The target is a J domain-containing protein from Bilateria: MERAQRLSKASTRRDYFKILGLTRGANKKDVLKAYRKLAAEYHPDRFTSEAEKREAEKKFIDITAAKEVLTDQGTSKMANI

The starting design is a 94-residue minibinder: SLRRLRLLVRALRSMYQMVENTDPDDDEVETDYRIFMRWFRYILRELRAQPMTREIRRLIREALRIAREMRIVFRRKVRRIRRRRRRRGHHRRQ

The two are predicted to dock like this:
Amino acid sequence: MERAQRLSKASTRRDYFKILGLTRGANKKDVLKAYRKLAAEYHPDRFTSEAEKREAEKKFIDITAAKEVLTDQGTSKMANI
Amino acid sequence: SLRRLRLLVRALRSMYQMVENTDPDDDEVETDYRIFMRWFRYILRELRAQPMTREIRRLIREALRIAREMRIVFRRKVRRIRRRRRRRGHHRRQ
Repeated sequence: MERAQRLSKASTRRDYFKILGLTRGANKKDVLKAYRKLAAEYHPDRFTSEAEKREAEKKFIDITAAKEVLTDQGTSKMANI
Repeated sequence: SLRRLRLLVRALRSMYQMVENTDPDDDEVETDYRIFMRWFRYILRELRAQPMTREIRRLIREALRIAREMRIVFRRKVRRIRRRRRRRGHHRRQ
């Protein structure tokens, strides 16, 4: 029974881990390192087309939300983004 | 776009708290600051190129205020650390 409750809560956090390309066991240092790598990789200056730049912006917003949720002690606010 | 701007302002405040509370000679903090500021400037430039509502305009003004204060604190801390390193290294090696 405890497993069913954990799966319900963990499914939202699992999506944030997936956004950062991490497994569920990743710690705070791993989250920050993944965020830094992805933020630099998806910087719009690396792309020439407007479509690619807009996708990069969407990625940056997503990885930023994931980082804020996974590193914040009060995470319920960000879970609905 | 308003929702994404609110998220960006929240992330900016989180970055400011990190800059205030952590010594910038920590390589991770300086790197995170520089990467974030490149994105922040890009997103602001794109938002300003579009018609802006009153609420968006207000949030951009708030973000610019926070970013200005954060930059001042960051540059002051980095200058103090670099000055200390130069003085110690210069005296000891010569």

The site is a largely helical surface where the target's Ala39, Ala40, Pro44, Phe60 and Ile61 offer nonpolar contact among charged residues such as Arg36, Asp45, Glu57 and Glu68. The binder's second helix makes most of the starting contacts, and its first helix adds a few. All structures and binding outcomes here are computed, and none is measured. Each variant is built on the running best, initially the starting design, and compared with it.

## Arg3Lys

If Arg3Lys is made, the binder is predicted to bind about equally well. Neither side chain holds a steady target contact from this first-helix position, so exchanging one positive residue for another probably changes little. The starting design remains the running best.

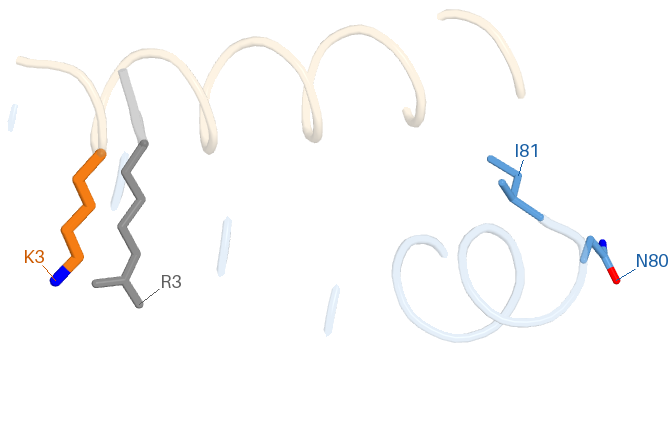
Arg3Lys is shown with target Asn80 and Ile81, the old side chain in gray, the new one in orange and the target's residues in blue. These views use one predicted model apiece and draw its polar contacts as dashes; the description keeps to bonds found in a majority of the models.

## Ala11Lys/Arg38Asn/Trp39Met

For Ala11Lys/Arg38Asn/Trp39Met, the predicted outcome is a loss of affinity. Before replacement, binder Ala11 grazes target Thr64 and Glu68, while binder Arg38 rests on target His43 and forms a salt bridge with Asp45. Binder Trp39 hydrogen-bonds to the target backbone and lies against the target's Tyr42, His43, Pro44, Ala56, Glu57 and Phe60. Losing that broad ring is a plausible cause, but three residues change and the variant has no reliable bound model.

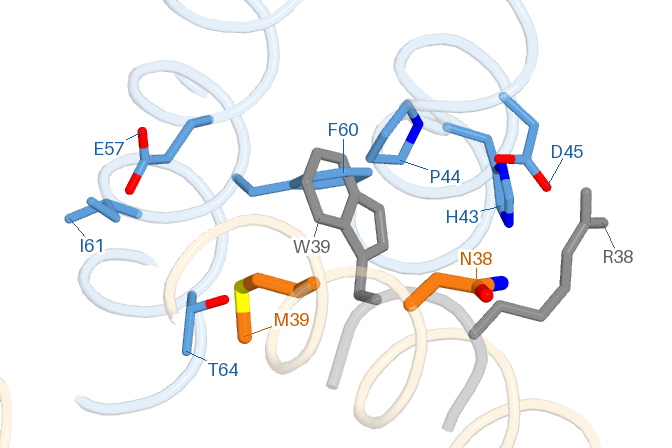
Trp39Met and Arg38Asn are shown with target residues including His43, Pro44, Asp45 and Phe60.

## Ile35Leu/Tyr42Val

Once Ile35Leu/Tyr42Val is in the sequence, affinity is expected to be lower. On the original second helix, Ile35 covers target Ala39 and Ala40, and binder Tyr42 meets target Pro44. The variant cannot be placed with confidence. Both new residues are hydrophobic, which suggests that shape or reach matters at one or both positions.

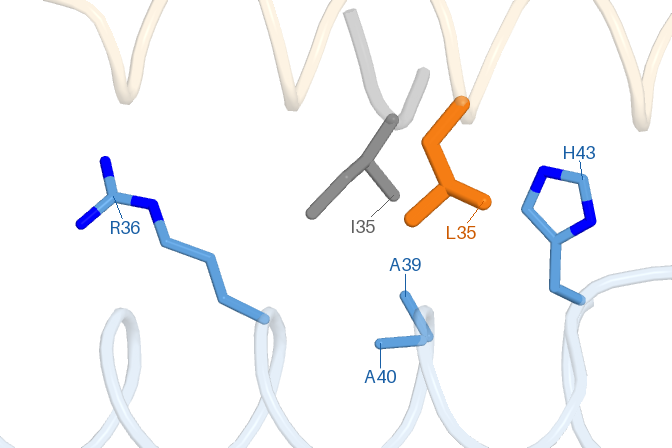
Ile35Leu is shown with target Arg36, Ala39, Ala40 and His43.

## Arg3Leu/Arg38Ala/Tyr42Asp

The predicted consequence of Arg3Leu/Arg38Ala/Tyr42Asp is weakened binding. Binder Arg3 has no steady contact to lose, but the variant removes the arginine paired with target Asp45 and trades the ring on target Pro44 for a short acid. Either could be costly, and with the bound arrangement uncertain, neither can be singled out.

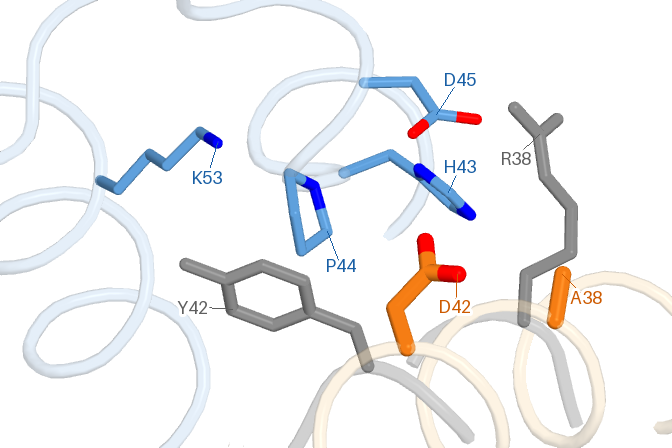
Tyr42Asp and Arg38Ala are shown with target His43, Pro44, Asp45 and Lys53.

## Ile35Glu

Where Ile35Glu is made, the binder's computed affinity slips. This lone replacement puts a carboxylate where isoleucine covers target Ala39 and Ala40. No dependable complex emerges, but the likely difficulty is that alanine methyl groups cannot compensate a charge for the water it sheds on burial.

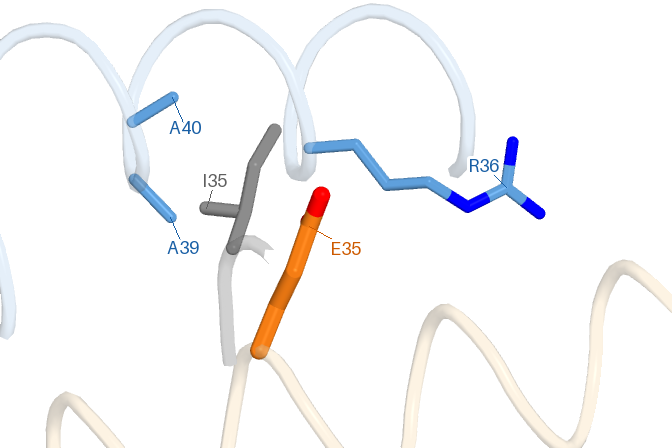
Ile35Glu is shown with target Arg36, Ala39 and Ala40.

## Arg3Ile/Trp39Leu/Tyr42Leu

In the Arg3Ile/Trp39Leu/Tyr42Leu variant, predicted recognition of the target is poorer than in the running best. Besides the noncontacting Arg3, the binder gives up both rings that meet target Pro44, and its placement becomes uncertain. Leucine offers neither tryptophan's flat surface nor its side-chain hydrogen bond donor, which may contribute to the loss.

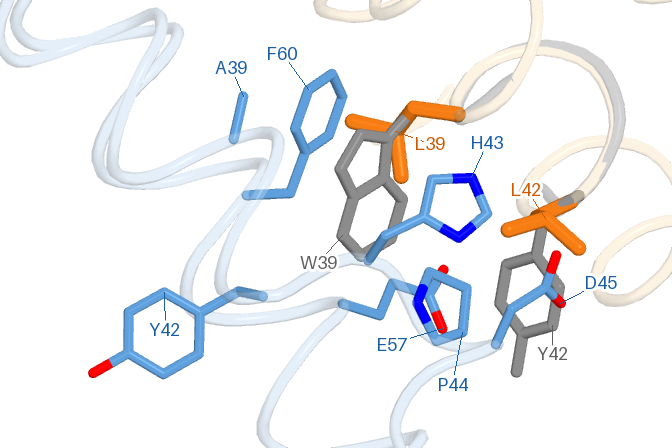
Trp39Leu and Tyr42Leu are laid onto the earlier design's pose, with target residues including Tyr42, Pro44, Glu57 and Phe60.

## Glu28Lys

If Glu28Lys is made, the binder is predicted to bind far better. Glu28, on the second helix, forms a salt bridge with target Arg36, whereas lysine lies against that same arginine. Giving up an attractive charge pair does not explain a gain. However, the binder also shifts, bringing its Leu7 onto target Thr64 and Ala65 and its Arg10 onto target Glu68. The benefit plausibly comes from this closer engagement of the first helix. This variant becomes the running best.

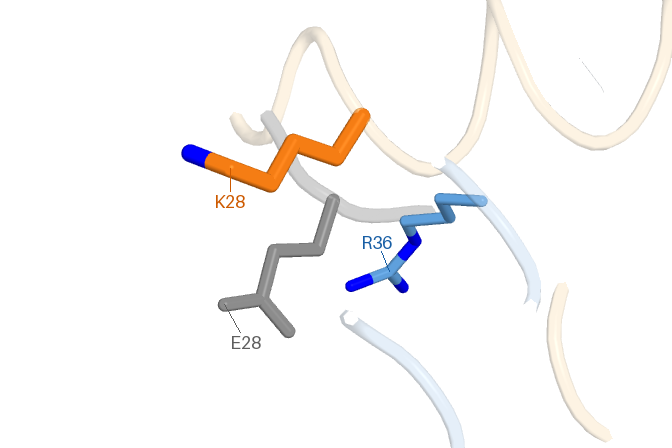
Glu28Lys is shown with target Arg36.

## Leu7Gln/Asp32Thr/Ala49Arg

For Leu7Gln/Asp32Thr/Ala49Arg, the predicted outcome is a large loss of affinity. Binder Leu7 contacts target Ile61, Thr64, Ala65 and Glu68, but the polar glutamine only brushes Ile61. Threonine at binder position 32 meets target Tyr35 in place of the aspartate's salt bridge to target Arg36, and position 49 has no steady contact either way. Lost hydrophobic packing is a reasonable suspect, though it is not isolated.

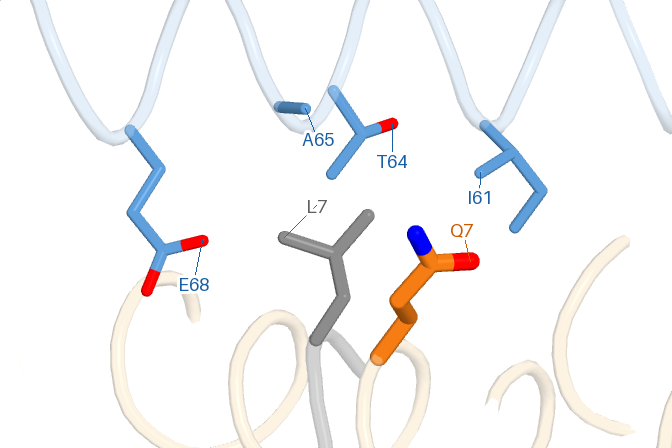
Leu7Gln is shown with target Ile61, Thr64, Ala65 and Glu68.

## Arg4Leu/Lys28Phe/Ile35Val

Once Arg4Leu/Lys28Phe/Ile35Val is in the sequence, affinity is expected to be much lower. Binder position 4 keeps target Ile61 but loses a salt bridge to Glu57, position 28 moves from target Arg36 to Lys29, and position 35 keeps the two alanines but loses target His43. The binder shifts and gains some contacts, yet its Leu7 leaves target Ala65 and its Arg10 leaves target Glu68. This may undo part of the benefit of Glu28Lys.

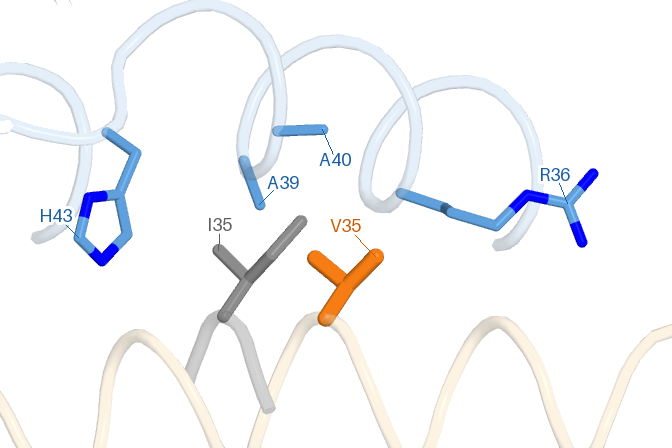
Ile35Val is shown with target Arg36, Ala39, Ala40 and His43.

## Ile35Gln

The predicted consequence of Ile35Gln is greatly weakened binding. Isoleucine sits against target Ala39, Ala40 and His43, while the glutamine variant finds no convincing placement. Because glutamine is neutral, this result and Ile35Glu together suggest that the patch disfavors polar side chains, charged or not.

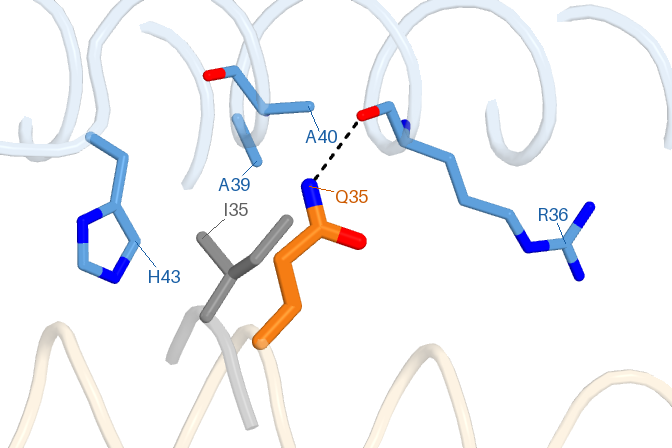
Ile35Gln is shown with target Arg36, Ala39, Ala40 and His43.

## Arg10Val/Arg13Gln/Pro24Met

Where Arg10Val/Arg13Gln/Pro24Met is made, modelled affinity climbs. Binder position 10 loses salt bridges to target Glu68 and Asp72, but valine stays against Glu68 and adds target Lys77 and Ile81. Binder Arg3 and Leu7 also reach Ile81. Positions 13, in the first helix, and 24, in a loop, lack steady contacts before and after. Extra nonpolar packing around the valine is the most visible explanation, although the other replacements could act indirectly. All three pass into the new running best.

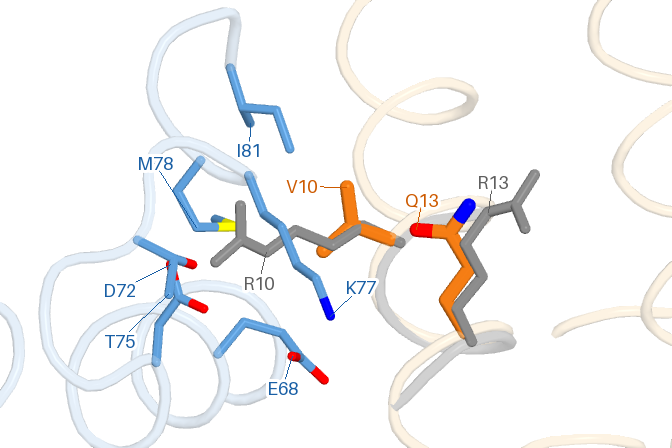
Arg10Val and Arg13Gln are shown with target residues including Glu68, Asp72, Lys77 and Ile81.

## Tyr42Phe/Glu46Lys

In the Tyr42Phe/Glu46Lys variant, predicted recognition is poorer than in the running best. Binder Tyr42 by now rests on target Lys53 and hydrogen-bonds to target Glu50; phenylalanine keeps only the packing. Lysine at position 46 turns a like-charge encounter with target Glu57 into a salt bridge, and binder Ile43 gains target Phe60. These apparent gains do not prevent the loss, which hints that the tyrosine hydroxyl matters.

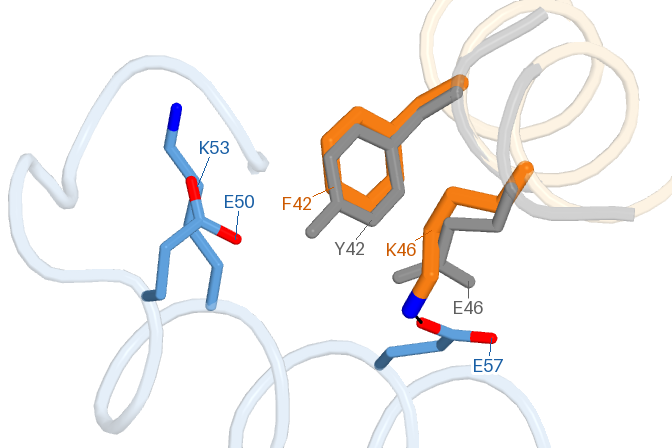
Tyr42Phe/Glu46Lys is shown with target Glu50, Lys53 and Glu57.

## Val29Glu/Trp39Arg

If Val29Glu/Trp39Arg is made, the binder is predicted to bind far worse. Binder Val29 only skims target Arg36, whereas Trp39 hydrogen-bonds to the backbone of target Tyr42 and nestles among target residues including Pro44, Ala56 and Phe60. The new contacts cannot be modelled reliably, but a flexible, charged arginine probably suits these largely nonpolar surroundings poorly.

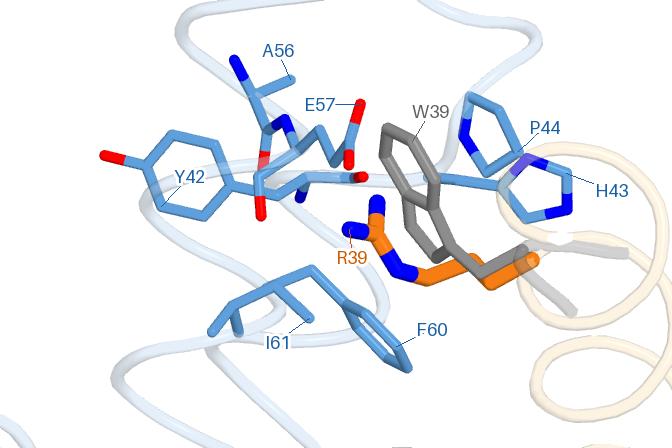
Trp39Arg is laid onto the earlier design's pose, with target residues including Tyr42, Pro44, Ala56 and Phe60.

## Lys28Leu/Tyr42Ala

For Lys28Leu/Tyr42Ala, the predicted outcome is a large loss of affinity. The binder loses the lysine beside target Arg36 along with the ring and hydroxyl that engage target Lys53 and Glu50. Alanine is presumably too short to stand in for tyrosine, but without a trustworthy complex or separate replacements, the shares of the loss stay unknown.

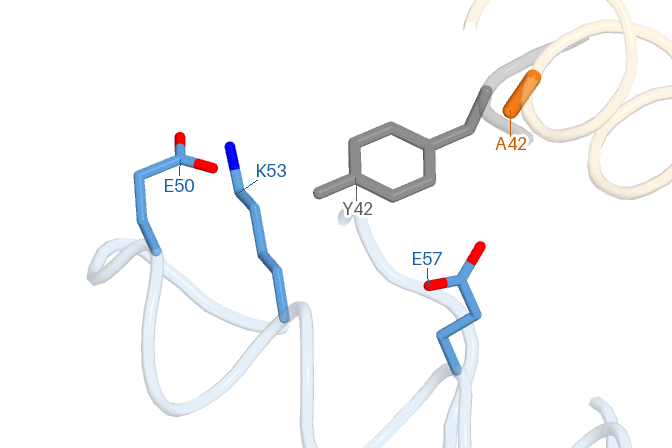
Tyr42Ala is shown with target Glu50, Lys53 and Glu57.

## Asp32Gln

Once Asp32Gln is in the sequence, affinity is expected to be about unchanged. Glutamine loses the salt bridge to target Arg36 but still lies against it and adds target Tyr35, while binder Lys28 comes close to that arginine's like charge. The bridge seems dispensable here, perhaps because added packing compensates. The running best keeps Asp32.

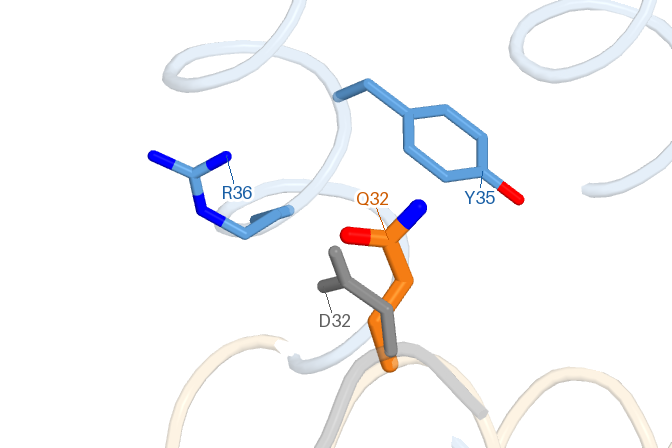
Asp32Gln is shown with target Tyr35 and Arg36.

## Met15Leu/Arg38Ala

The predicted consequence of Met15Leu/Arg38Ala is strengthened binding. Position 15, in the first helix, has no steady target contact with either residue. Alanine at 38 stays on target Pro44 but loses the salt bridge to Asp45, and binder Arg3 and Leu7 leave target Ile81. These contacts do not explain the gain. Both replacements enter the running best, even though Arg38Ala also appears in an earlier losing combination: a group's outcome need not apply to each member.

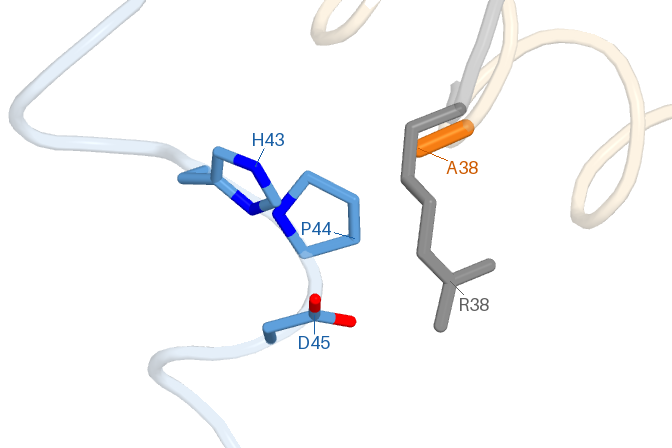
Arg38Ala is shown with target His43, Pro44 and Asp45.

## Asp23Gly/Ile35Val/Glu46Lys

Where Asp23Gly/Ile35Val/Glu46Lys is made, computed affinity is roughly preserved. Binder loop position 23 has no steady contact either way, valine at 35 retains only target Ala40, and lysine at 46 pairs with target Glu57. As the binder shifts, its Leu7 trades target Thr64 and Ala65 for Ile81, its Arg4 leaves target Ile61, and its Leu8 gains target Glu57 and Ile61. Gains and losses may cancel, and the running best stands.

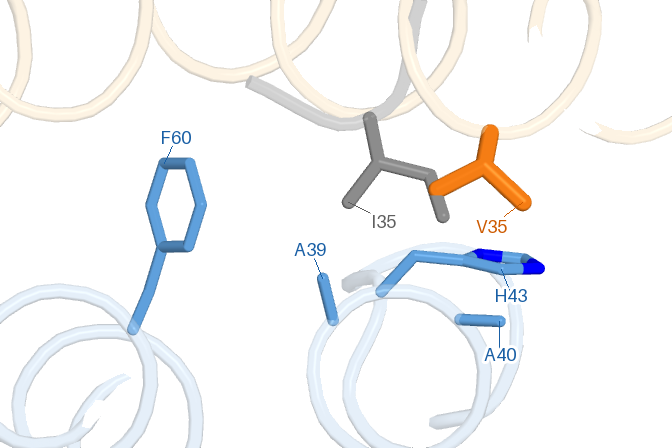
Ile35Val is shown with target Ala39, Ala40, His43 and Phe60.

## The resulting design

The overall best carries Arg10Val/Arg13Gln/Met15Leu/Pro24Met/Glu28Lys/Arg38Ala. It has a confidently modelled interface and is predicted to bind far better than the start.

Its sequence is: SLRRLRLLVVALQSLYQMVENTDMDDDKVETDYRIFMAWFRYILRELRAQPMTREIRRLIREALRIAREMRIVFRRKVRRIRRRRRRRGHHRRQ

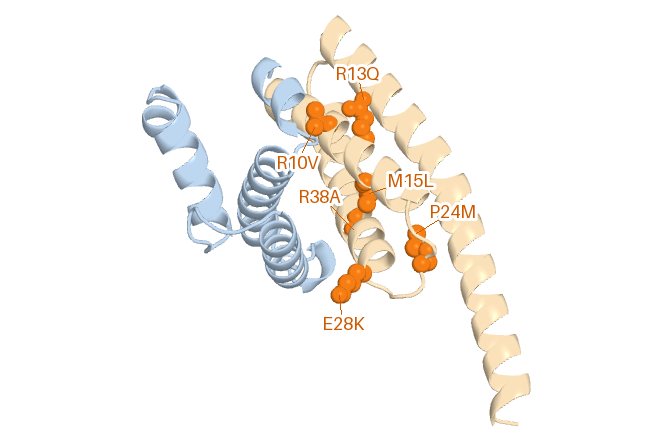
The whole final complex is shown with the target in pale blue, the binder in pale orange and the side chains that differ from the start as orange spheres.

## What the target wants

The predictions favor a second helix with Ile35 over target Ala39, Ala40 and His43, and with Trp39 against target Pro44, Ala56 and Phe60 while hydrogen-bonding to the backbone. They also favor tyrosine at binder position 42, reaching target Glu50 and Lys53. Lysine at binder position 28, beside target Arg36, gives the only gain traced to a single replacement, apparently by repositioning the binder.

On the first helix, the predictions favor nonpolar side chains at positions 7 and 10: leucine against target Ile61, Thr64 and Ala65, and valine against target Glu68, Lys77 and Met78. Both preferences are inferred from combined replacements.

The clearest thing to avoid is a polar residue at binder position 35, where valine is tolerated in one combination. Every variant replacing binder Trp39 or Tyr42 also loses predicted affinity, though neither is changed alone. Salt bridges are a poor guide, since those at binder positions 10, 28, 32 and 38 can each be given up in a variant with no predicted loss. On this surface, the predictions favor well-fitted packing from both helices over added charge pairs.